# Mutating a nanobody against a Burkholderiales nucleotidyltransferase domain protein

Target, a nucleotidyltransferase domain-containing protein from Burkholderiales, possibly one domain of it: MGRSDLDVTLILTREPTLQDNQAIESVRLSLESRHPEVTKVDFDVGYLADVHAPENLCKWGFWLKHHCRCVYGNDLSNQFALFKPSRLIARAVNGDFPDVLAAYAQSIEAEKNDILTERLKRGASRKLIRATNVLRLVDALSWPESLEEHVDHFLVIYPEMQPQIAFFLCQQQVSDSDQGDFVEWLRFFSAWMQRQI

Starting binder, a nanobody (VHH): QVQLQESGGGLVQAGGSLRLSCAVSGITVSSAYMYWYRQAPGKQRELVAIITKKGKTIYADSAKGRFTISRDNTKNTVYLQMDNLKPEDTAVYYCNALYKPRGYWGQGTQVTVSS

The predicted pose of the binder on its target:
């Protein structure tokens, strides 16, 4: 029976110096030496400024929120929503939605194969629903992990759009929408989202 | 122009049935995606059922097996048949039409299920 690795995330208060990195490596080796019950010890090292940087939200924010358990110090996963939700942060994931949805609309209009058309409609609907995250509340504490969670977060803010987003959500289950209706509504919803930014 | 009028609500005992109607004018019901929503006091409005332009039906988990959405194109009316009603079904029920990406709402009809 093989032993498991131990993965530890270390978030320092400041950028590590060479001496800090040498100390961290010394500790890692000492732990491996003293604990033969693990195959190896791995450190994932970051620091507060890097963790809080908007461009690292999908890296550090997601990692700390969903893949770590805090065993020492302040639990940074609890503080991410207070520091990091912004239109700019969400844009790394979905900021391209105007161009991507326009391309979907054009592809759906041009496609003659019914099976491929339905595949395109499902893809466009998923992108649209996920793209609503660019409109998230600044103080939201969680990242949506499913289409349904995306819809729930969106409807807290925009309850009047419930029929429109429900139309796109149900494309995952029922694929009998008119192609013309789908494209018109996709363009409408994309334009509407752009006006909310 | 587009108007939706719900009817058929009322007081019913748990385990009973009601049929809600939504009379539509200004559009044909088959040209829109038709929805039933409900809203209990202090809660968010929630989807109950959908009937698409082509007649496919979709239900929320709370409605599956107990509620049936249907429409009559001749009468331009959408229905919600509600069976085996429970006290937690107590709410104002709203009809909605999604037509040429605008949503049109009725005024709602009260359903009260007593235990």
């Amino acid at each position: 029976m093989g032993r498991s690795d131990l993965d530890v995330t270390l978030i320092l208060t400041r950028e590590p110096t060479l001496q800090d990195n040498q100390a961290i490596e010394s500790v890692r080796l000492s732990l491996e030496s003293r604990h033969p019950e693990v195959t190896k010890v791995d450190f994932d090292v970051g620091y507060l400024a890097d963790v809080h940087a908007p461009e690292n939200l999908c890296k550090w924010g997601f990692w700390l929120k969903h893949h770590c358990r805090c065993v020492y110090g302040n639990d940074l996963s609890n503080q991410f929503a207070l520091f990091k939700p912004s239109r700019l942060i969400a844009r790394a994931v979905n900021g391209d939605f105007p161009d991507v949805l326009a391309a979907y609309a054009q592809s759906i209009e041009a496609e003659k194969n019914d099976i491929l058309t339905e595949r395109l409609k499902r893809g466009a609907s998923r992108k649209l629903i996920r793209a609503t995250n660019v409109l998230r509340l600044v103080d939201a504490l969680s990242w949506p992990e499913s289409l349904e969670e995306h819809v729930d977060h969106f409807l807290v803010i925009y309850p009047e759009m419930q029929p429109q987003i429900a139309f796109f959500l149900c494309q995952q289950q029922v694929s009998d929408s008119d192609q013309g209706d789908f494209v018109e509504w996709l363009r409408f919803f994309s334009a509407w989202m752009q006006r909310q930014i | 122009q587009v108007q939706l009028q719900e009817s058929g609500g009322g007081l019913v005992q748990a385990g009973g049935s009601l049929r809600l109607s939504c009379a539509v004018s200004g559009i044909t019901v088959s040209s829109a995606y038709m929805y039933w929503y409900r809203q209990a006091p202090g809660k968010q409005r929630e989807l109950v059922a959908i009937i698409t332009k082509k007649g496919k039906t979709i239900y929320a988990d709370s409605a599956k097996g107990r509620f049936t959405i249907s429409r009559d194109n001749t009468k331009n009316t959408v229905y919600l048949q509600m069976d085996n009603l429970k006290p937690e079904d107590t709410a104002v029920y709203y009809c909605n039409a999604l037509y040429k990406p605008r949503g049109y709402w009725g005024q709602g009809t009260q359903v009260t299920v007593s235990s």

None of these binders was made or assayed; all structures and binding effects were computed. Residues are numbered sequentially along each chain, not by an antibody scheme.

The site was largely helical. On the target, a helix carrying Gln162, Pro163, Gln164, Phe167 and Cys170 led into a loop containing Val174 and the acidic Asp176 and Asp178. A further helix supplied Asp181 and the aromatic Trp185, Phe188 and Phe189. The nanobody met this surface with all three complementarity-determining regions (CDRs) and some framework residues. Each variant was built on, and compared with, the incumbent, meaning the best design up to that point.

## Tyr35Arg

Tyr35Arg, in the binder's CDR1, came out behind the starting design in the prediction. The tyrosine had rested against the target's Pro163 and hydrogen-bonded to its backbone. With arginine, the complex could not be modelled reliably. A flexible, charged side chain was probably a poor substitute for a ring on this mostly nonpolar patch.

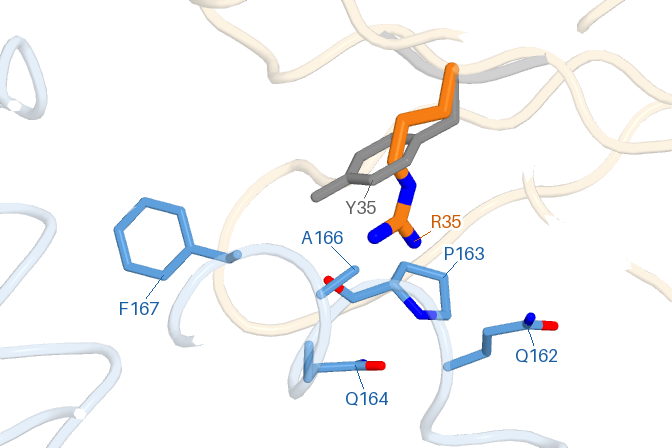
Tyr35Arg laid onto the earlier design's pose near target Pro163, Ala166 and Phe167, with the old side chain gray, the new one orange and target residues blue. Only one of the repeated predictions is pictured each time, with dashes for its possible hydrogen bonds; some don't hold up in repeat predictions, and the text doesn't count them.

## Asn96His

In CDR3, Asn96His was predicted to weaken binding. Asparagine had lain against the target's Pro163, whereas the histidine variant had no dependable placement on the target. Its bulkier ring may have been hard to fit beside the rigid proline.

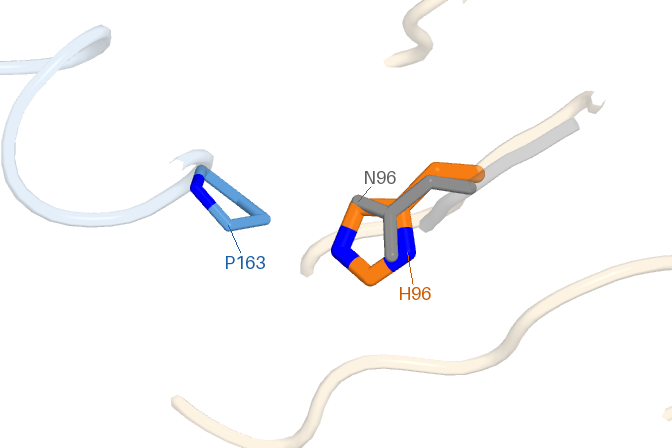
Asn96His beside target Pro163.

## Pro101Tyr

The CDR3 variant Pro101Tyr was predicted to bind far more tightly. Proline had touched the target's Trp185 and Phe188 while its backbone hydrogen-bonded to Gln164. Tyrosine kept these interactions, added packing against Gln164 and reached the backbone of Phe189 with a hydrogen bond. Elsewhere, the binder's Thr52 settled against target Asp176.

Tyrosine offers both a broad ring to lie among aromatic neighbours and a hydroxyl to bond at its far end, which plausibly explained the gain. This variant became the incumbent.

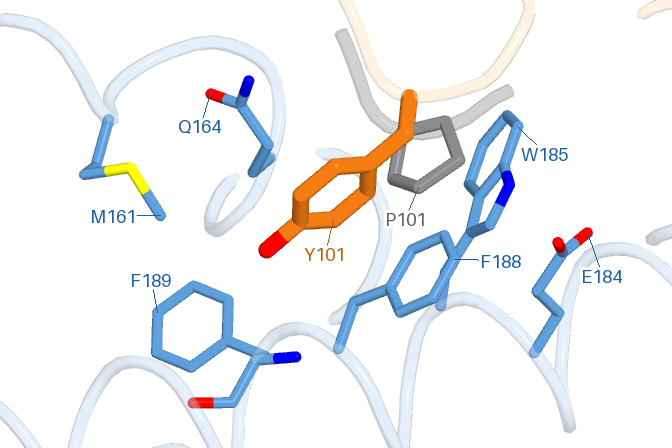
Pro101Tyr among target Gln164, Trp185, Phe188 and Phe189.

## Leu98Asn

The predicted effect of Leu98Asn, also in CDR3, was strongly negative. Leucine had nestled among the target's Pro163, Gln164, Phe167 and Trp185, and no trustworthy complex emerged with asparagine. The two side chains are similar in size, so polarity was the likelier problem: burying an amide costs it hydrogen bonds to water, which such greasy surroundings can hardly replace.

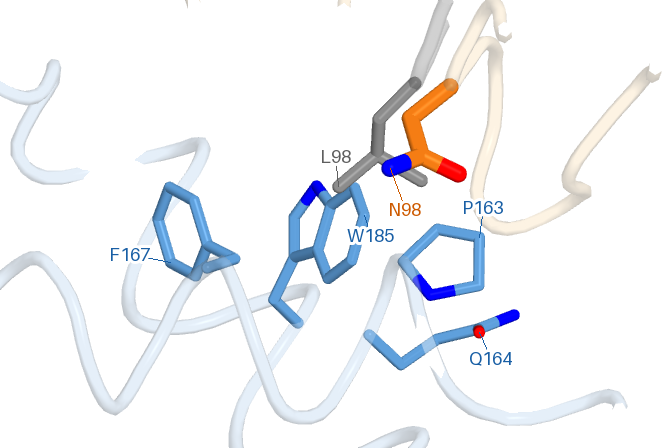
Leu98Asn with target Pro163, Gln164, Phe167 and Trp185.

## Gly103Thr

Gly103Thr fell far behind the incumbent in the prediction. This CDR3 glycine had only grazed the target's Pro163 and Gln164, yet threonine left the binding orientation uncertain. A residue with little contact can still matter: glycine may have left necessary room, or allowed a backbone conformation that other residues resist.

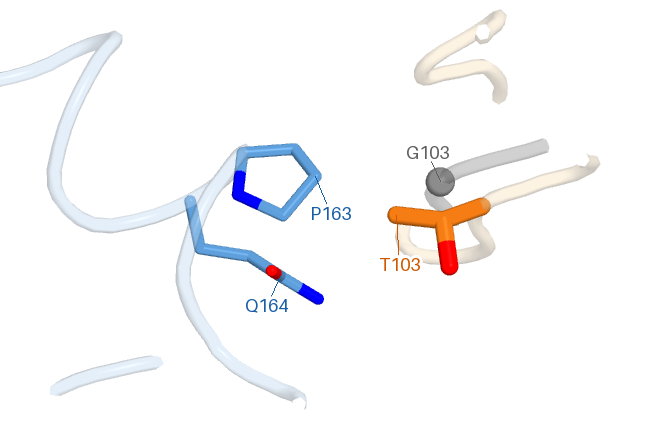
Gly103Thr near target Pro163 and Gln164.

## Tyr33Ala

Tyr33Ala, in CDR1, was predicted to weaken binding greatly. In the incumbent, this tyrosine lay against the target's Phe167, Ser177 and Trp185, and hydrogen-bonded to Asp181 and the backbone of Asp178. The alanine variant gave no reliable complex. A methyl group could presumably neither cover the aromatic surface nor reach the polar partners, though the mutation did not separate those roles.

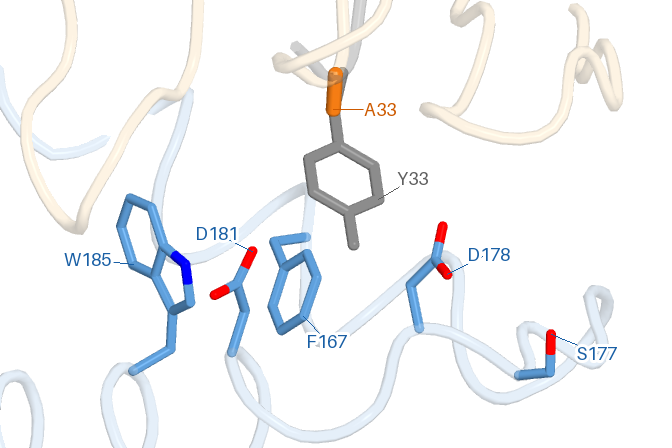
Tyr33Ala with target Phe167, Ser177, Asp178, Asp181 and Trp185.

## Ile50Met

With Ile50Met in CDR2, the binder came out ahead in the prediction. Both isoleucine and methionine packed against the target's Cys170, and the binder's Tyr35 lost its hydrogen bond to the Pro163 backbone. The contacts therefore did not explain the gain, although unbranched, flexible methionine may have fitted the surface more comfortably. The new incumbent carried Met50 alongside Tyr101.

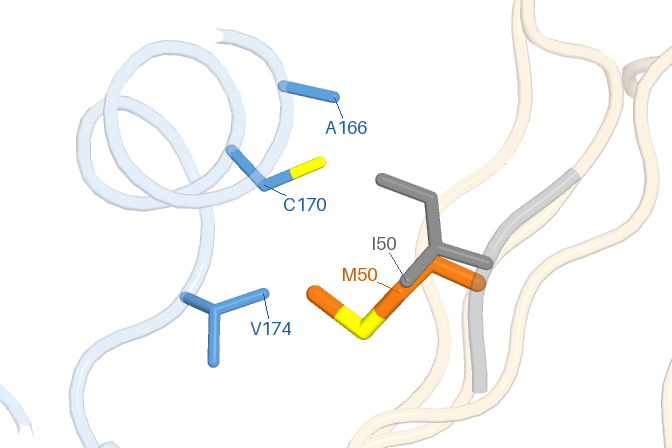
Ile50Met near target Ala166, Cys170 and Val174.

## Ile58Thr

Ile58Thr, further along CDR2, was predicted to strengthen binding. Isoleucine had touched the target's Cys170, Gln173 and Val174; threonine kept Gln173 and Val174 but left Cys170. Meanwhile, the binder's Tyr35 gained packing on Ala166 and a hydrogen bond to the Phe167 backbone, and its Gln44 lost a bond to the backbone of target Asp152.

The smaller, more polar residue may have suited the neighbouring glutamine or let the interface settle differently. Thr58 joined Met50 and Tyr101 in the incumbent.

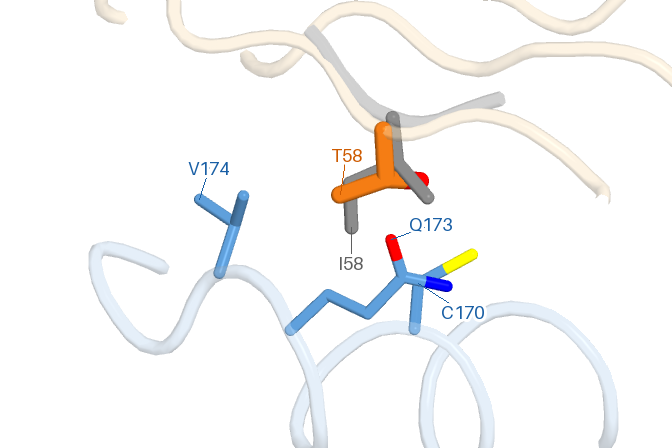
Ile58Thr beside target Cys170, Gln173 and Val174.

## Gly103Trp

The Gly103Trp variant was predicted to bind much more weakly. Where the CDR3 glycine had skimmed the target's Pro163 and Gln164, tryptophan yielded no credible binding arrangement. As with threonine, crowding or a disturbed loop shape could have been responsible.

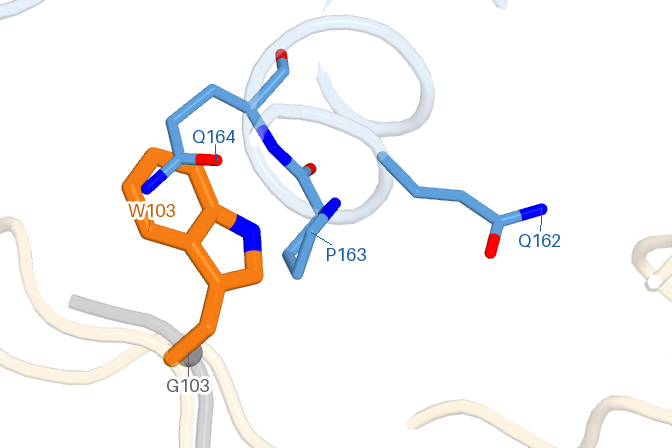
Gly103Trp laid onto the earlier design's pose near target Gln162, Pro163 and Gln164.

## Asn96Ser

Asn96Ser left predicted binding essentially unchanged. Serine only brushed the target's Pro163, on which asparagine had packed. Elsewhere, the binder's Leu98 and Trp105 picked up contacts with target Gln164 and Gln162, respectively, and its Gln44 regained the bond to the Asp152 backbone. Taken with histidine, this suggested that the position tolerated shrinking better than enlargement. The incumbent kept Asn96.

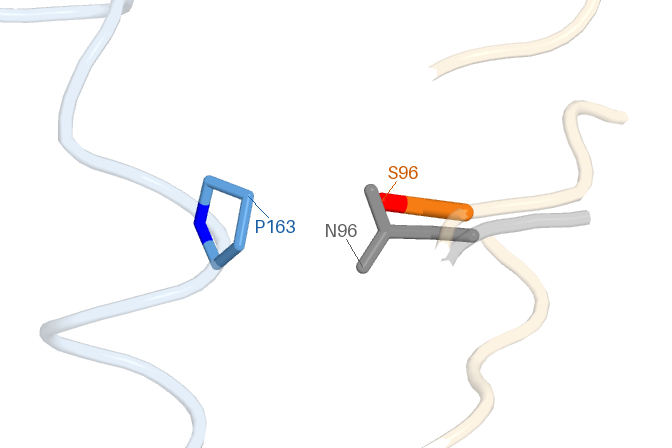
Asn96Ser beside target Pro163.

## Thr52Asn

For Thr52Asn in CDR2, the predicted effect was large and negative. Threonine had packed against the target's Asp176 and hydrogen-bonded to its side chain. Asparagine still touched that residue but bonded to its backbone instead. The binder also lost the Tyr35 bond to the Phe167 backbone, the Lys54 contact with Asp176 and the Thr58 contact with Gln173.

A short hydroxyl aimed at the carboxylate seemed to hold this region in register, and another polar group was not an equivalent replacement.

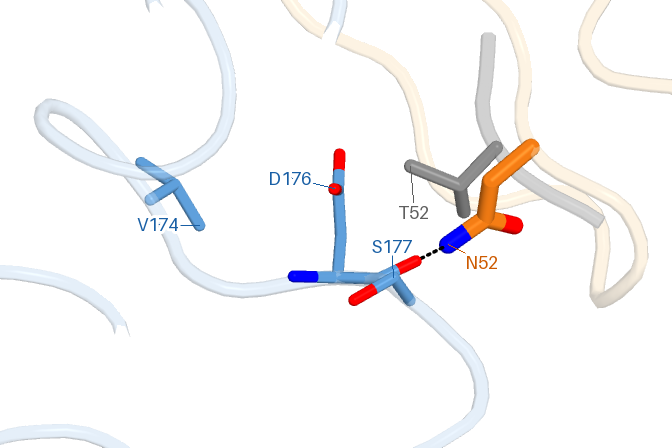
Thr52Asn with target Val174, Asp176 and Ser177.

## Tyr101Gly

Tyr101Gly came out far behind in the prediction. Glycine preserved the backbone hydrogen bond to the target's Gln164 but gave up tyrosine's packing on Gln164, Trp185 and Phe188 and its bond to the Phe189 backbone. The binder's Thr58 also lost touch with Gln173. The side chain, it appeared, supplied much of this position's value.

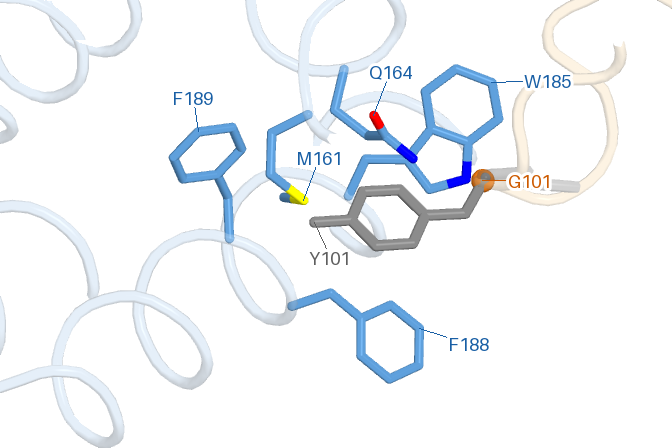
Tyr101Gly among target Gln164, Trp185, Phe188 and Phe189.

## Tyr101Thr

Tyr101Thr was predicted to weaken binding sharply. Threonine retained the backbone bond to the target's Gln164 and contact with Trp185 and Phe188, but neither packed on Gln164 nor bonded to Phe189. The binder's Leu98 gained contact with Gln164, while its Tyr35 lost Ala166 and Phe167, and its Thr58 lost Gln173.

Proline had also touched Trp185 and Phe188, so merely reaching them seemed insufficient. Tyrosine's advantage probably lay in its area and length.

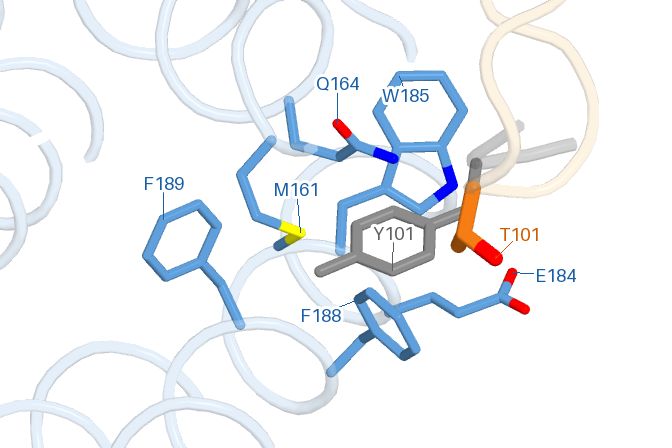
Tyr101Thr among target Gln164, Trp185, Phe188 and Phe189.

## Tyr35Phe

In the prediction, Tyr35Phe finished about level with the incumbent. Phenylalanine still packed on the target's Ala166 but, lacking a hydroxyl, made no bond to the Phe167 backbone. The binder's Gln44 gained a bond to the Asp152 backbone and its Leu98 met Gln164, while its Tyr33 left Ser177. Together with the arginine result, this suggested that the ring mattered more than the hydrogen bond. Tyr35 stayed.

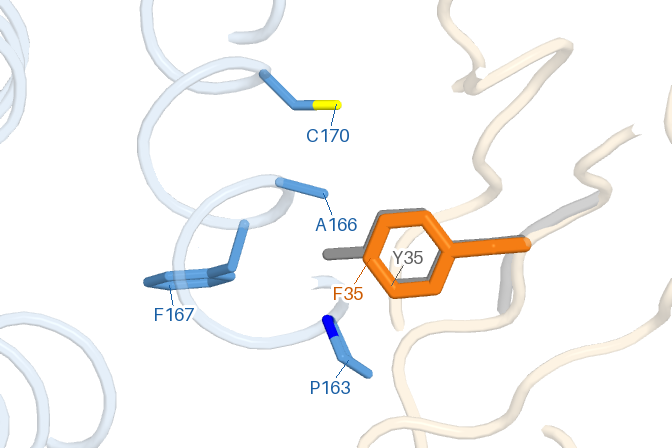
Tyr35Phe near target Pro163, Ala166, Phe167 and Cys170.

## Tyr59Val

The predicted effect of Tyr59Val, in CDR2, was roughly neutral. Tyrosine had used its backbone to hydrogen-bond to the target's Gln173, which valine scarcely contacted. The binder's Gln44 and Leu98 again picked up Asp152 and Gln164, respectively. The ring had apparently contributed little, and the incumbent was retained.

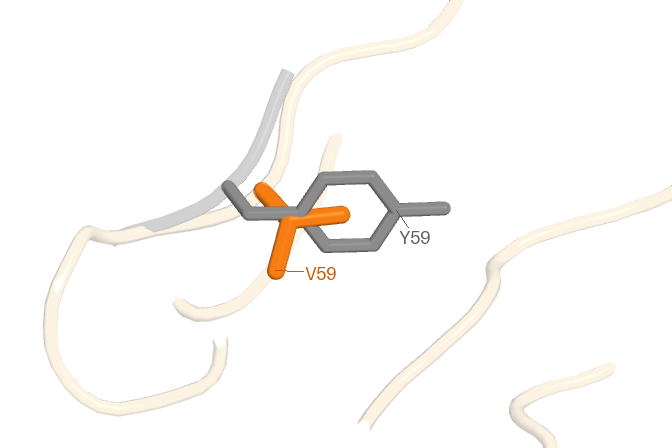
Tyr59Val, with no target residue close enough to be drawn.

## Tyr59Asn

Tyr59Asn was predicted to bind about as tightly as the incumbent, and was not carried forward. The backbone bond to the target's Gln173 again gave way to marginal contact, this time with no gains elsewhere. Aromatic, aliphatic and polar residues had fared alike, suggesting that neither this side chain nor that bond was important.

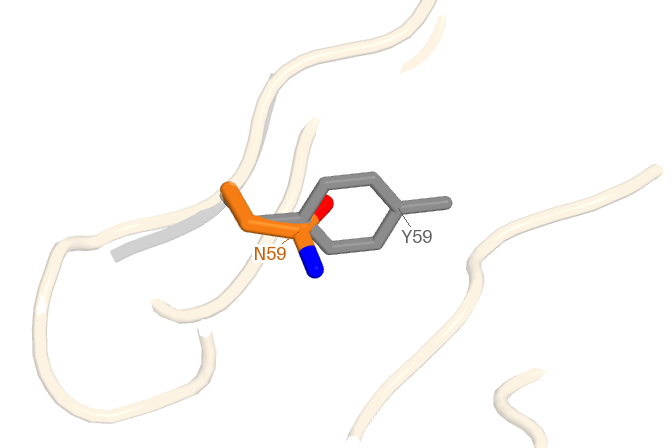
Tyr59Asn, with no target residue near enough to appear.

## Gly103Ile

Gly103Ile put the binder far behind in the prediction. Glycine's faint contact with the target's Pro163 and Gln164 was replaced by a complex too uncertain to interpret. Polar, aromatic and aliphatic replacements had all been costly, which pointed to a need for space or backbone freedom rather than any side-chain chemistry.

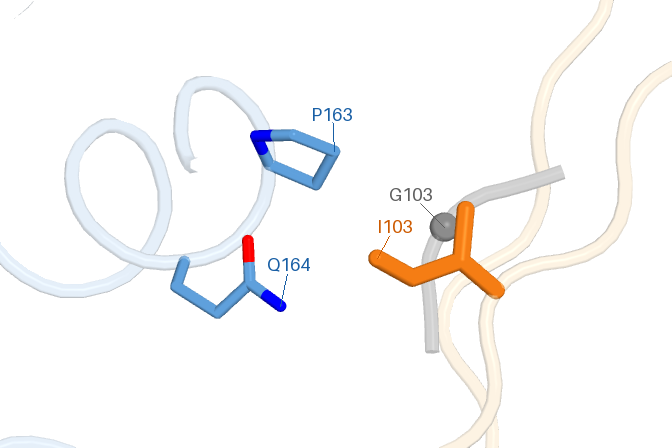
Gly103Ile near target Pro163 and Gln164.

## The resulting design

The best design overall combined Ile50Met, Ile58Thr and Pro101Tyr. It was predicted to bind far more tightly than the starting nanobody, and its interface was modelled with confidence.

Final sequence: QVQLQESGGGLVQAGGSLRLSCAVSGITVSSAYMYWYRQAPGKQRELVAMITKKGKTTYADSAKGRFTISRDNTKNTVYLQMDNLKPEDTAVYYCNALYKYRGYWGQGTQVTVSS

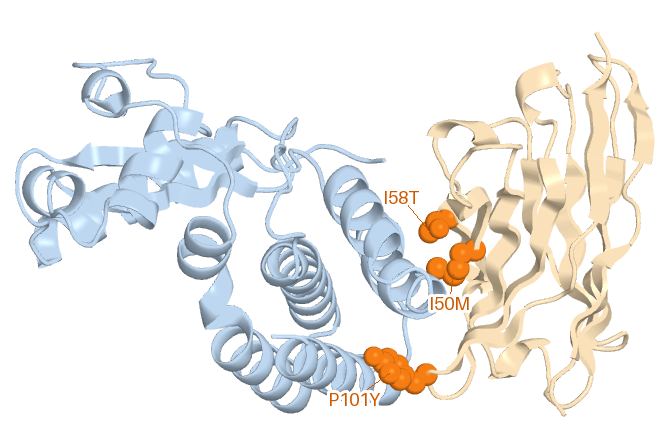
The whole final complex, with the target pale blue, the binder pale orange and the side chains changed by Ile50Met, Ile58Thr and Pro101Tyr as orange spheres.

## What this target wanted from a binder

The predictions favored substantial side chains against the target's nonpolar surface around Phe167, Trp185 and Phe188. On the binder, that meant hydrophobic leucine at 98 and tyrosines at 33 and 101, whose rings covered aromatic residues while their hydroxyls reached polar partners. Position 35 did best with an aromatic ring, with or without the hydroxyl.

Along the target's stretch from Cys170 to Asp176, the predictions preferred methionine at binder position 50, threonine at 58, and threonine at 52 to bond with the aspartate. The binder's Lys53 formed a salt bridge with target Asp181, and its framework residues Tyr37, Arg45 and Trp105 met Gln162 or Pro163, but no mutation probed their worth. Position 59 was permissive.

Near the target's Pro163, the predictions favored keeping the binder compact, with glycine at 103 and asparagine or serine at 96. They argued against added bulk at either position, shortening 33 or 101, putting a charge at 35, making 98 polar, and exchanging the hydroxyl at 52 for an amide.